Nanobody designs against a TetR/AcrR family regulator

The site on this target, a TetR/AcrR family transcriptional regulator from Pseudomonadota, posed a problem of mixed chemistry. Its largely helical surface set aromatic and aliphatic side chains among charges of both signs, so a binder had to cover nonpolar patches without burying polar groups unpaired. The binder was a 113-residue nanobody (VHH). Every structure and every effect on binding described here was computed, not measured.

Target sequence, possibly a single domain: MRMPSQNASESAKAAIRAPQRQRGRERVAALLKAGEVVFAEKGFDAATMTEIAAQAKASIGSLYQFFPTKELLADALQTVNGEALSRMLEALGQKSERLTPTELLDCLFQDLSAFLIAHPSFVTLADRPAADKAQKTERRNRMRSQIATLLSRTNPPLPRERADVMAVIILHLMRVSVAVSGETDLPIRDAVLRDLRAMLVRQINEP

Starting nanobody: QVQLQESGGGLVQPGGSLRLSCAASGTGSNFLYAGWYRQAPGKERELVASIIFDIVTNYAESVEGRFTISRDNVKNTLYLQMNSLKPEDTAMYYCRDNNTGSWGQGTQVTVSS

Residues are numbered sequentially along each chain, not by an antibody scheme. At the start, CDR1 and CDR2 covered the target's nonpolar residues, including Val28, Phe66 and Ala76, while the framework and CDR3 met its polar stretch from Asp132 to Ser145. All replacements were in the binder, and each design was built from and compared with the parent sequence, meaning the best one so far.

Design 1. The replacements p.Phe53Tyr and p.Val56Ala were both in CDR2, where Phe53 had rested against the target's Gly24, Arg25 and Val28, and Val56 against its Val80 and Glu83. The pair was predicted to be helpful, and the design became the parent sequence. Tyr53 lay against target Val28, Phe66 and Phe67 and hydrogen-bonded to the Phe66 backbone, while Ala56 only grazed Val80. A ring that joined an aromatic cluster and also offered a hydrogen bond may explain the gain, though neither change was tested alone.

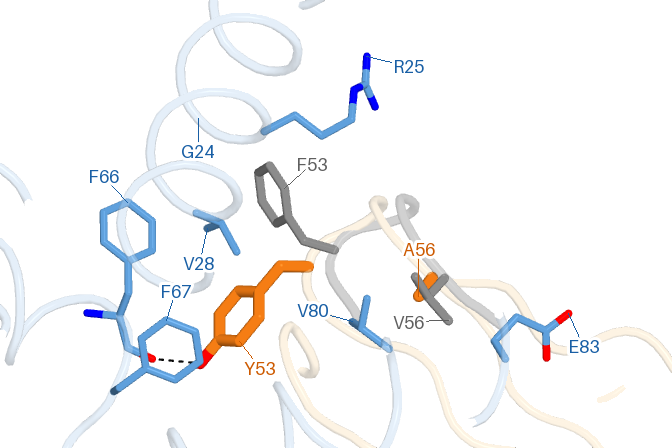
The replacements p.Phe53Tyr and p.Val56Ala (old side chains gray, new ones orange) are shown with target Val28, Phe66, Phe67 and Val80 (blue). Only one of the repeated predictions is pictured each time, with dashes for its possible hydrogen bonds; the description keeps to bonds found in a majority of the models.

Design 2. In p.Tyr59Phe, a hydroxyl was removed from a CDR2 residue whose backbone hydrogen-bonded to the target's Arg142. The design ranked worse and was set aside. Phe59 kept the same bond, so the contacts did not explain the loss.

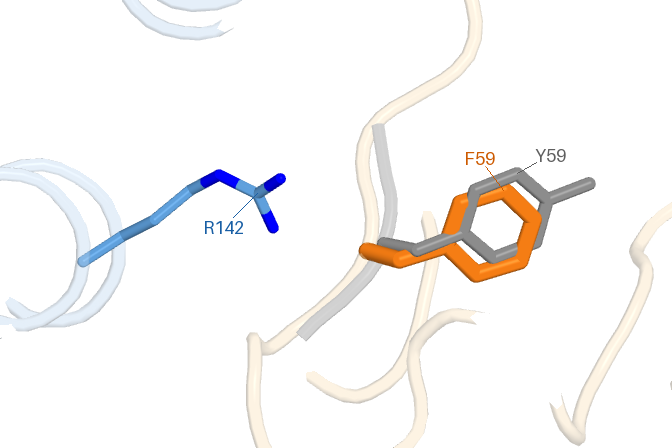
The replacement p.Tyr59Phe is shown with target Arg142.

Design 3. Ser50 of CDR2, in only faint contact with the target's Thr79 and Gln135, underwent p.Ser50Arg. This was predicted to be very harmful, and the parent sequence stood. The complex could not be modelled reliably. A long, charged side chain probably found too little room where serine had fitted between the two proteins.

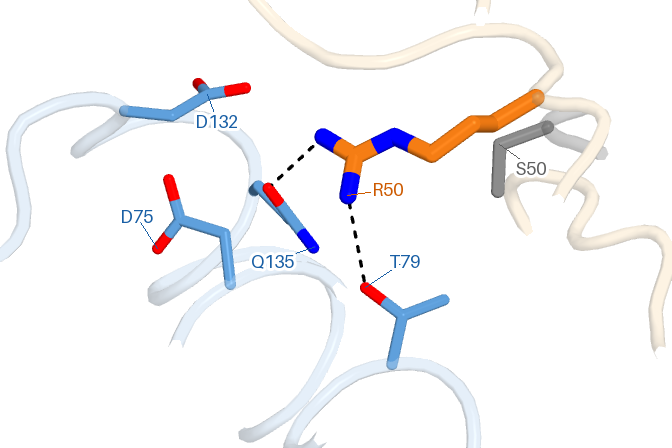
The replacement p.Ser50Arg is shown with target Asp75, Thr79, Asp132 and Gln135.

Design 4. Two CDR2 replacements, p.Tyr53Met and p.Thr57Tyr, were combined. Tyr53 had contacted the target's Val28, Phe66 and Phe67 and bonded to the Phe66 backbone, while Thr57 had brushed its Glu83. The design ranked far worse and was dropped. No dependable binding arrangement emerged, leaving open whether the loss of tyrosine's interactions at 53, the added bulk at 57 or both were responsible.

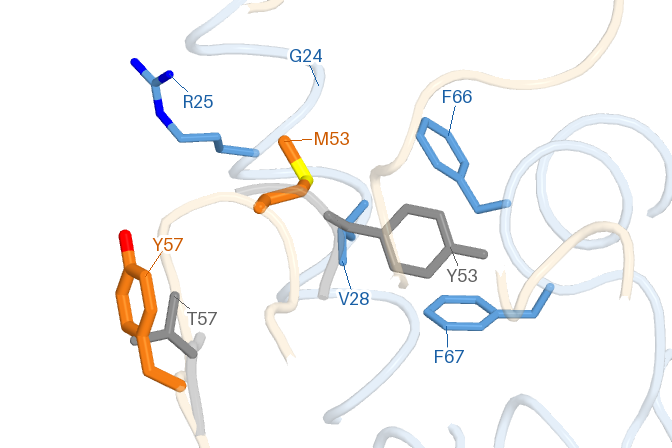
The design carrying p.Tyr53Met and p.Thr57Tyr is shown with target Arg25, Val28, Phe66 and Phe67.

Design 5. Here p.Tyr33Arg in CDR1 accompanied p.Ile55Ser in CDR2. Tyr33 had lain along the target's Leu72, Asp75 and Ala76 with a hydrogen bond to its Gln135, and Ile55 had leaned on its Arg25. The prediction was one of severe harm, so neither was kept. The binder's placement became uncertain. Both changes traded nonpolar surface for polar groups, which may have suited the leucine, the alanine and the aliphatic stem of the arginine poorly.

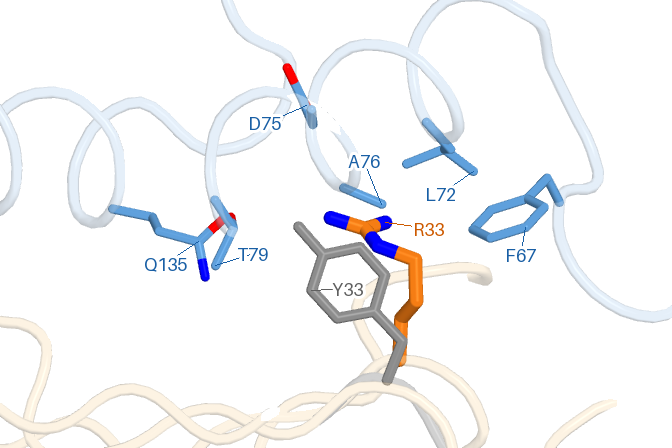
The replacement p.Tyr33Arg is shown with target Leu72, Asp75, Ala76 and Gln135.

Design 6. The replacement p.Tyr53Ile altered the CDR2 residue that met the target's Val28, Phe66 and Phe67, and p.Arg96Asn altered the CDR3 residue that formed a salt bridge with its Asp132. Against the parent sequence, the design ranked far worse and went no further. It gave no trustworthy model of the complex. Isoleucine has no side-chain hydrogen-bond donor and asparagine has no charge, so two separate anchors may have been weakened at once.

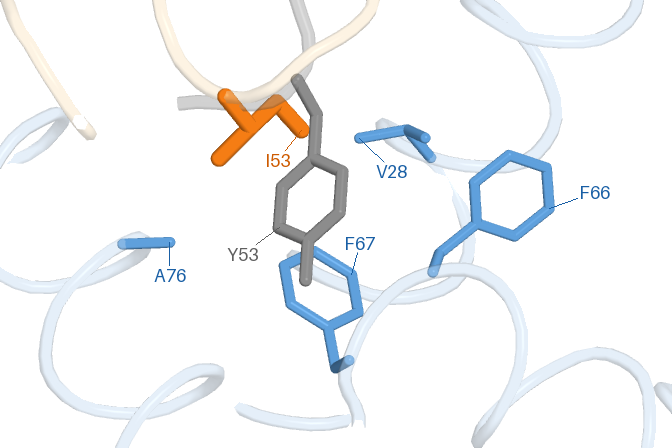
The replacement p.Tyr53Ile is shown with target Val28, Phe66, Phe67 and Ala76.

Design 7. The replacements p.Leu32Phe in CDR1 and p.Gly101Asn in CDR3 changed residues that had no persistent target contact in the parent sequence. Together they were predicted to be very helpful, and both were carried forward. Phe32 reached the target's Val28, Phe66 and Phe67, whereas Asn101 made no lasting contact. The binder's Tyr53 also gained contact with target Arg25, and its Asp54 formed a salt bridge with that arginine. Fuller coverage of the nonpolar patch by the new ring was a plausible cause, but an indirect contribution from Asn101 could not be excluded.

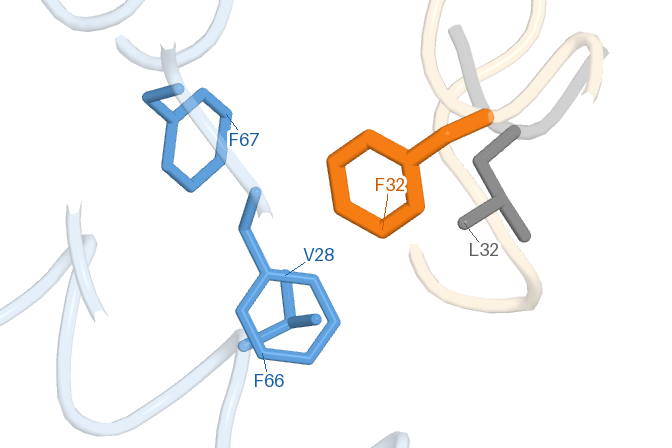
The replacement p.Leu32Phe is shown with target Val28, Phe66 and Phe67.

Design 8. In CDR3, p.Asn99Val replaced a residue that touched the target's Pro68 and hydrogen-bonded to the backbone of its Phe66. The design ranked better and became the parent sequence. Val99 kept the Pro68 contact without the bond, and the binder's Tyr53 regained its own bond to the Phe66 backbone. The binder's Tyr33 exchanged contacts with target Asp75 and Gln135 for contact with Phe67 and a bond to the Ala76 backbone, while Phe32 lost touch with Phe66. Valine probably suited the nonpolar proline ring better, although the neighbouring adjustments may also have mattered.

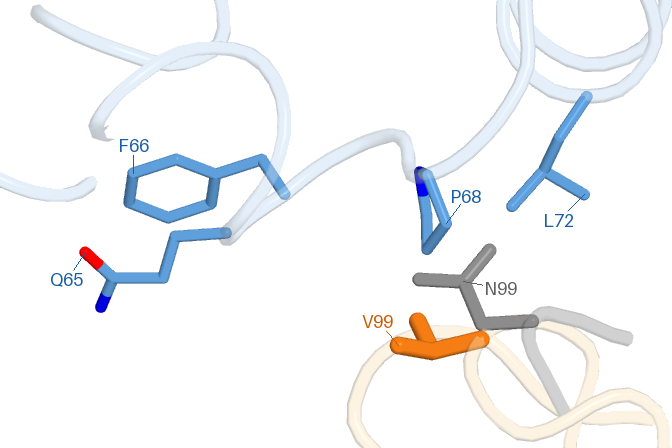
The replacement p.Asn99Val is shown with target Gln65, Phe66, Pro68 and Leu72.

Design 9. This design joined p.Tyr33Trp in CDR1 with p.Ile52Pro in CDR2. Tyr33 had contacted the target's Phe67, Leu72 and Ala76, bonding to the backbone of the latter two, and Ile52 had covered its Ala76 and Thr79. The combination was predicted to be very harmful and was discarded. Trp33 lay against target Leu72, Asp75 and Ala76 without those bonds, Pro52 retained only Thr79, and the binder's Asn58 lost its Thr79 contact. The larger ring apparently could not reproduce tyrosine's fit, and proline may have strained the loop.

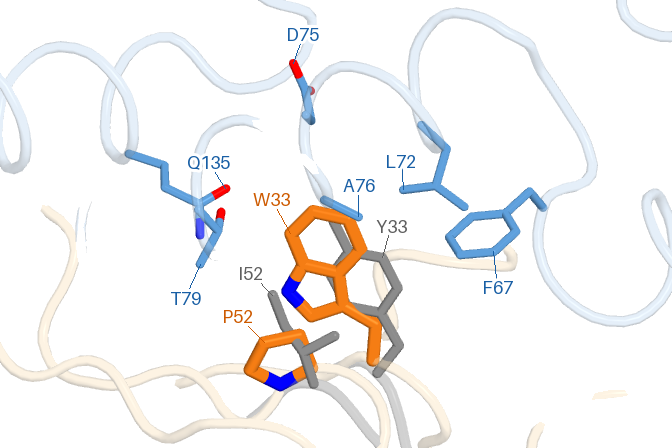
The replacements p.Tyr33Trp and p.Ile52Pro are shown with target Phe67, Leu72, Asp75, Ala76 and Thr79.

Design 10. Adjacent CDR2 residues were changed by p.Ile52Val and p.Tyr53Met. Ile52 had sat on the target's Ala76 and Thr79, and Tyr53 among its Val28, Phe66 and Phe67. The result ranked worse, leaving the parent sequence in place. Val52 kept the same partners, but Met53 turned toward target Gly24, Arg25 and Val28 and made no bond to Phe66. The binder's Phe32 picked up target Phe66 and Phe67, its Tyr33 lost Phe67 while bonding to the Asp75 backbone, and its Ile55 lost Val28. Methionine seemed to offer too little in its new location to make up for the tyrosine.

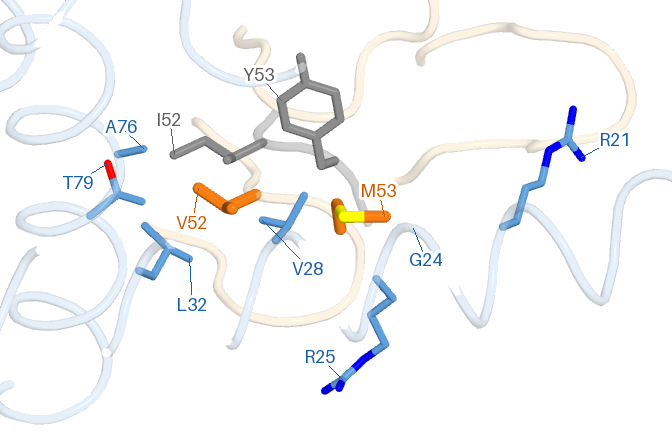
The replacements p.Ile52Val and p.Tyr53Met are shown with target Gly24, Arg25, Val28, Ala76 and Thr79.

Design 11. The CDR1 replacement p.Tyr33Gln was paired with p.Thr57Ile in CDR2. Tyr33 had spanned the target's Phe67, Leu72 and Ala76, and Thr57 had just reached its Glu83. These were predicted to be harmful and were not retained. Gln33 still touched target Leu72 and bonded to its backbone but lost Phe67 and Ala76, while Ile57 stayed as marginal as threonine had been. Glutamine probably supplied some of tyrosine's hydrogen bonding without its broad nonpolar face.

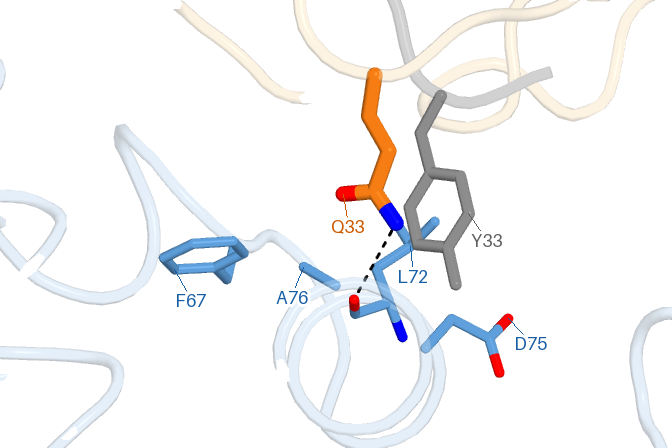
The replacement p.Tyr33Gln is shown with target Phe67, Leu72, Asp75 and Ala76.

Design 12. In CDR2, p.Ile52Gly removed the side chain lying on the target's Ala76 and Thr79, and p.Asp54Ser changed the one beside its Arg25. The design ranked far worse and was rejected. Its position on the target could not be established with confidence. Lost nonpolar contact, a more flexible loop and the missing negative charge could each have contributed.

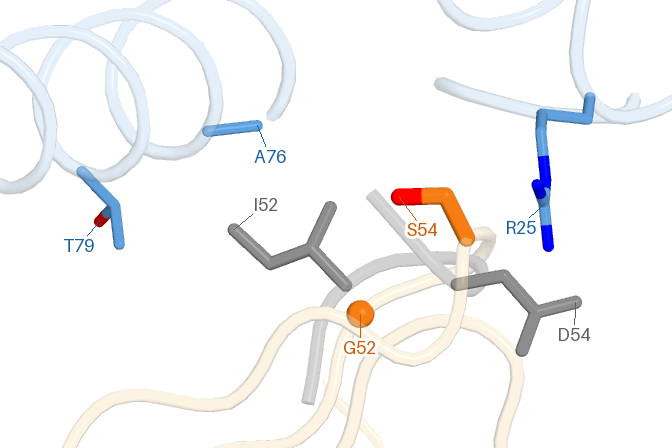
The variant with p.Ile52Gly and p.Asp54Ser is overlaid on the parent's pose, with target Arg25, Ala76 and Thr79.

Design 13. The replacements p.Asp54Gly and p.Thr57Ala shortened the CDR2 residues that lay against the target's Arg25 and skimmed its Glu83, respectively. Substantial harm was predicted, and the parent sequence remained. No reliable complex was obtained. Because Thr57 had so little contact, suspicion fell on the loss of aspartate, although either change could have affected the loop's shape.

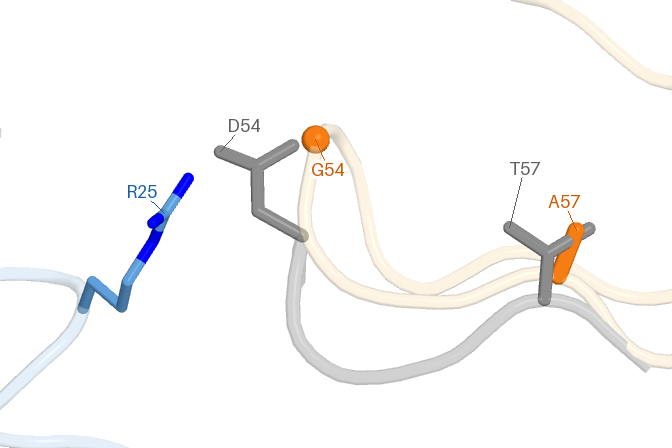
The variant with p.Asp54Gly and p.Thr57Ala is overlaid on the parent's pose, with target Arg25.

Design 14. On its own, p.Asp54Lys reversed the charge of the CDR2 residue touching the target's Arg25. It ranked far worse and was not adopted. The binding mode was again unresolved, this time through a change at 54 alone. Lysine would have exchanged attraction to the arginine for repulsion, a likely reason even though the parent sequence showed a simple contact there and no salt bridge.

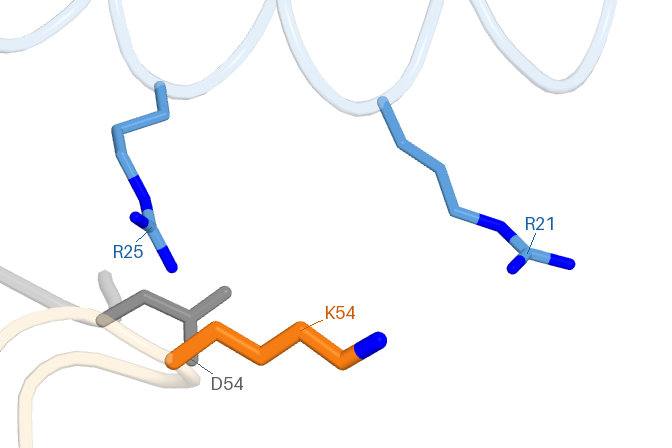
The variant with p.Asp54Lys is overlaid on the parent's pose, with target Arg21 and Arg25.

Design 15. The CDR2 replacement p.Ile52Val returned, now with p.Tyr53Glu. The old residues had contacted the target's Ala76 and Thr79, and its Val28, Phe66 and Phe67, respectively. The pair was predicted to be harmless, ranking about level with the parent sequence, which was kept. Val52 held the same partners, and Glu53 lay against target Arg25 and Val28. The binder's Phe32 took up target Val28, Phe66 and Phe67, while its Tyr33 lost Phe67 and its Ile55 lost Val28. Only position 53 distinguished this from design 10, so glutamate outperformed methionine in this setting, perhaps through attraction to Arg25, though no salt bridge appeared.

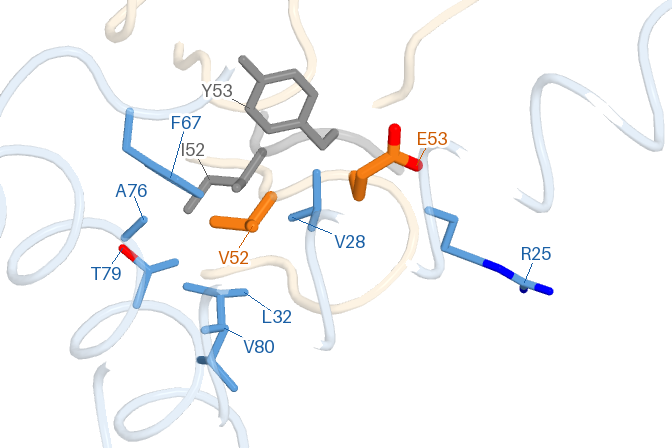
The replacements p.Ile52Val and p.Tyr53Glu are shown with target Arg25, Val28, Phe67, Ala76 and Thr79.

Design 16. In CDR2, p.Asp54Ala was combined with p.Tyr59Trp. Asp54 had adjoined the target's Arg25, and the backbone of Tyr59 had bonded to its Arg142. This design ranked far worse and was abandoned. The model offered no dependable contacts to inspect. The result was consistent with a need for negative charge at 54, but the larger ring at 59 may have shared the blame.

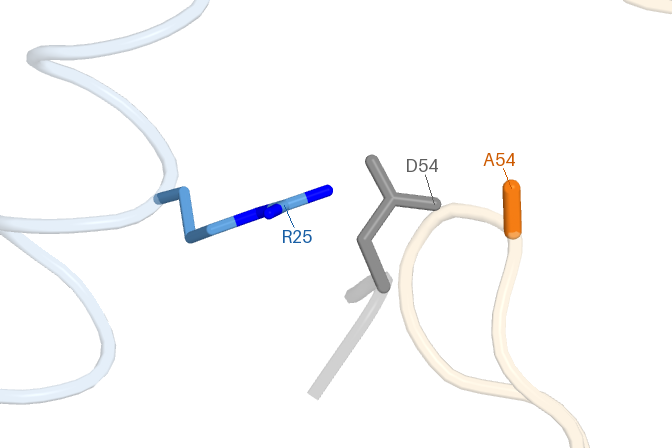
The variant with p.Asp54Ala and p.Tyr59Trp is overlaid on the parent's pose, with target Arg25.

Design 17. The replacements p.Tyr33Phe in CDR1 and p.Tyr53Gly in CDR2 altered the tyrosines bonded to the target backbone, the first at Leu72 and Ala76 and the second at Phe66. Both had also touched its Phe67. The pair was predicted to be very harmful and was not kept. Phe33 lay on target Leu72, Asp75 and Ala76 without hydrogen bonds, and Gly53 had no stable contact. The binder's Phe32 moved onto target Val28, Phe66 and Phe67, which apparently could not offset the loss of both hydroxyls and a ring.

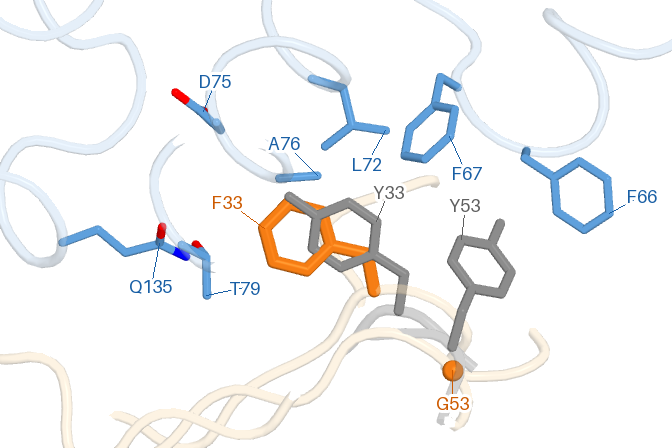
The replacements p.Tyr33Phe and p.Tyr53Gly are shown with target Phe66, Phe67, Leu72, Asp75 and Ala76.

The best overall was design 8, carrying p.Leu32Phe, p.Phe53Tyr, p.Val56Ala, p.Asn99Val and p.Gly101Asn. It ranked far better than the starting nanobody, and its interface was predicted with confidence.

Final sequence: QVQLQESGGGLVQPGGSLRLSCAASGTGSNFFYAGWYRQAPGKERELVASIIYDIATNYAESVEGRFTISRDNVKNTLYLQMNSLKPEDTAMYYCRDNVTNSWGQGTQVTVSS

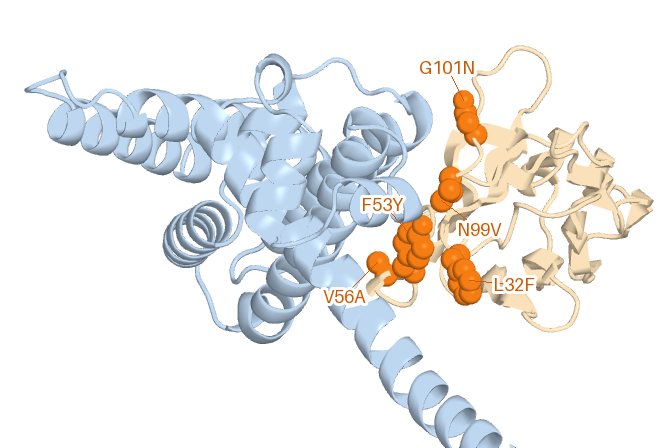
The whole final complex is shown with the target in pale blue, the binder in pale orange and the side chains that differ from the start as orange spheres.

The predictions favored a binder that covered the target's Val28, Phe66, Phe67, Leu72 and Ala76 with rings while hydrogen-bonding to the nearby backbone. Tyrosines at binder positions 33 and 53 did both. Every design replacing Tyr33 lost ground, though each carried a second change, whereas glutamate was tolerated at 53 alongside Val52. Phe32 arrived with the largest step up, but its contacts varied between models and were not steady in the final one. Aliphatic side chains suited binder position 52 over target Ala76 and Thr79, position 55 by Arg25, Val28 and Ala29, and position 99 against Pro68.

Around that core, the predictions favored matched charges, above all the binder's Asp54 beside target Arg25. The final model also paired the binder's Arg96, Glu44 and Glu64 with target Asp132, Lys133 and Arg142, respectively, though none was tested alone. The clearest things to avoid were arginine in place of the small Ser50, lysine at 54 and phenylalanine in place of Tyr59. Paired replacements also cautioned against neutral residues at 54, glycine or proline at 52, and glycine at 53.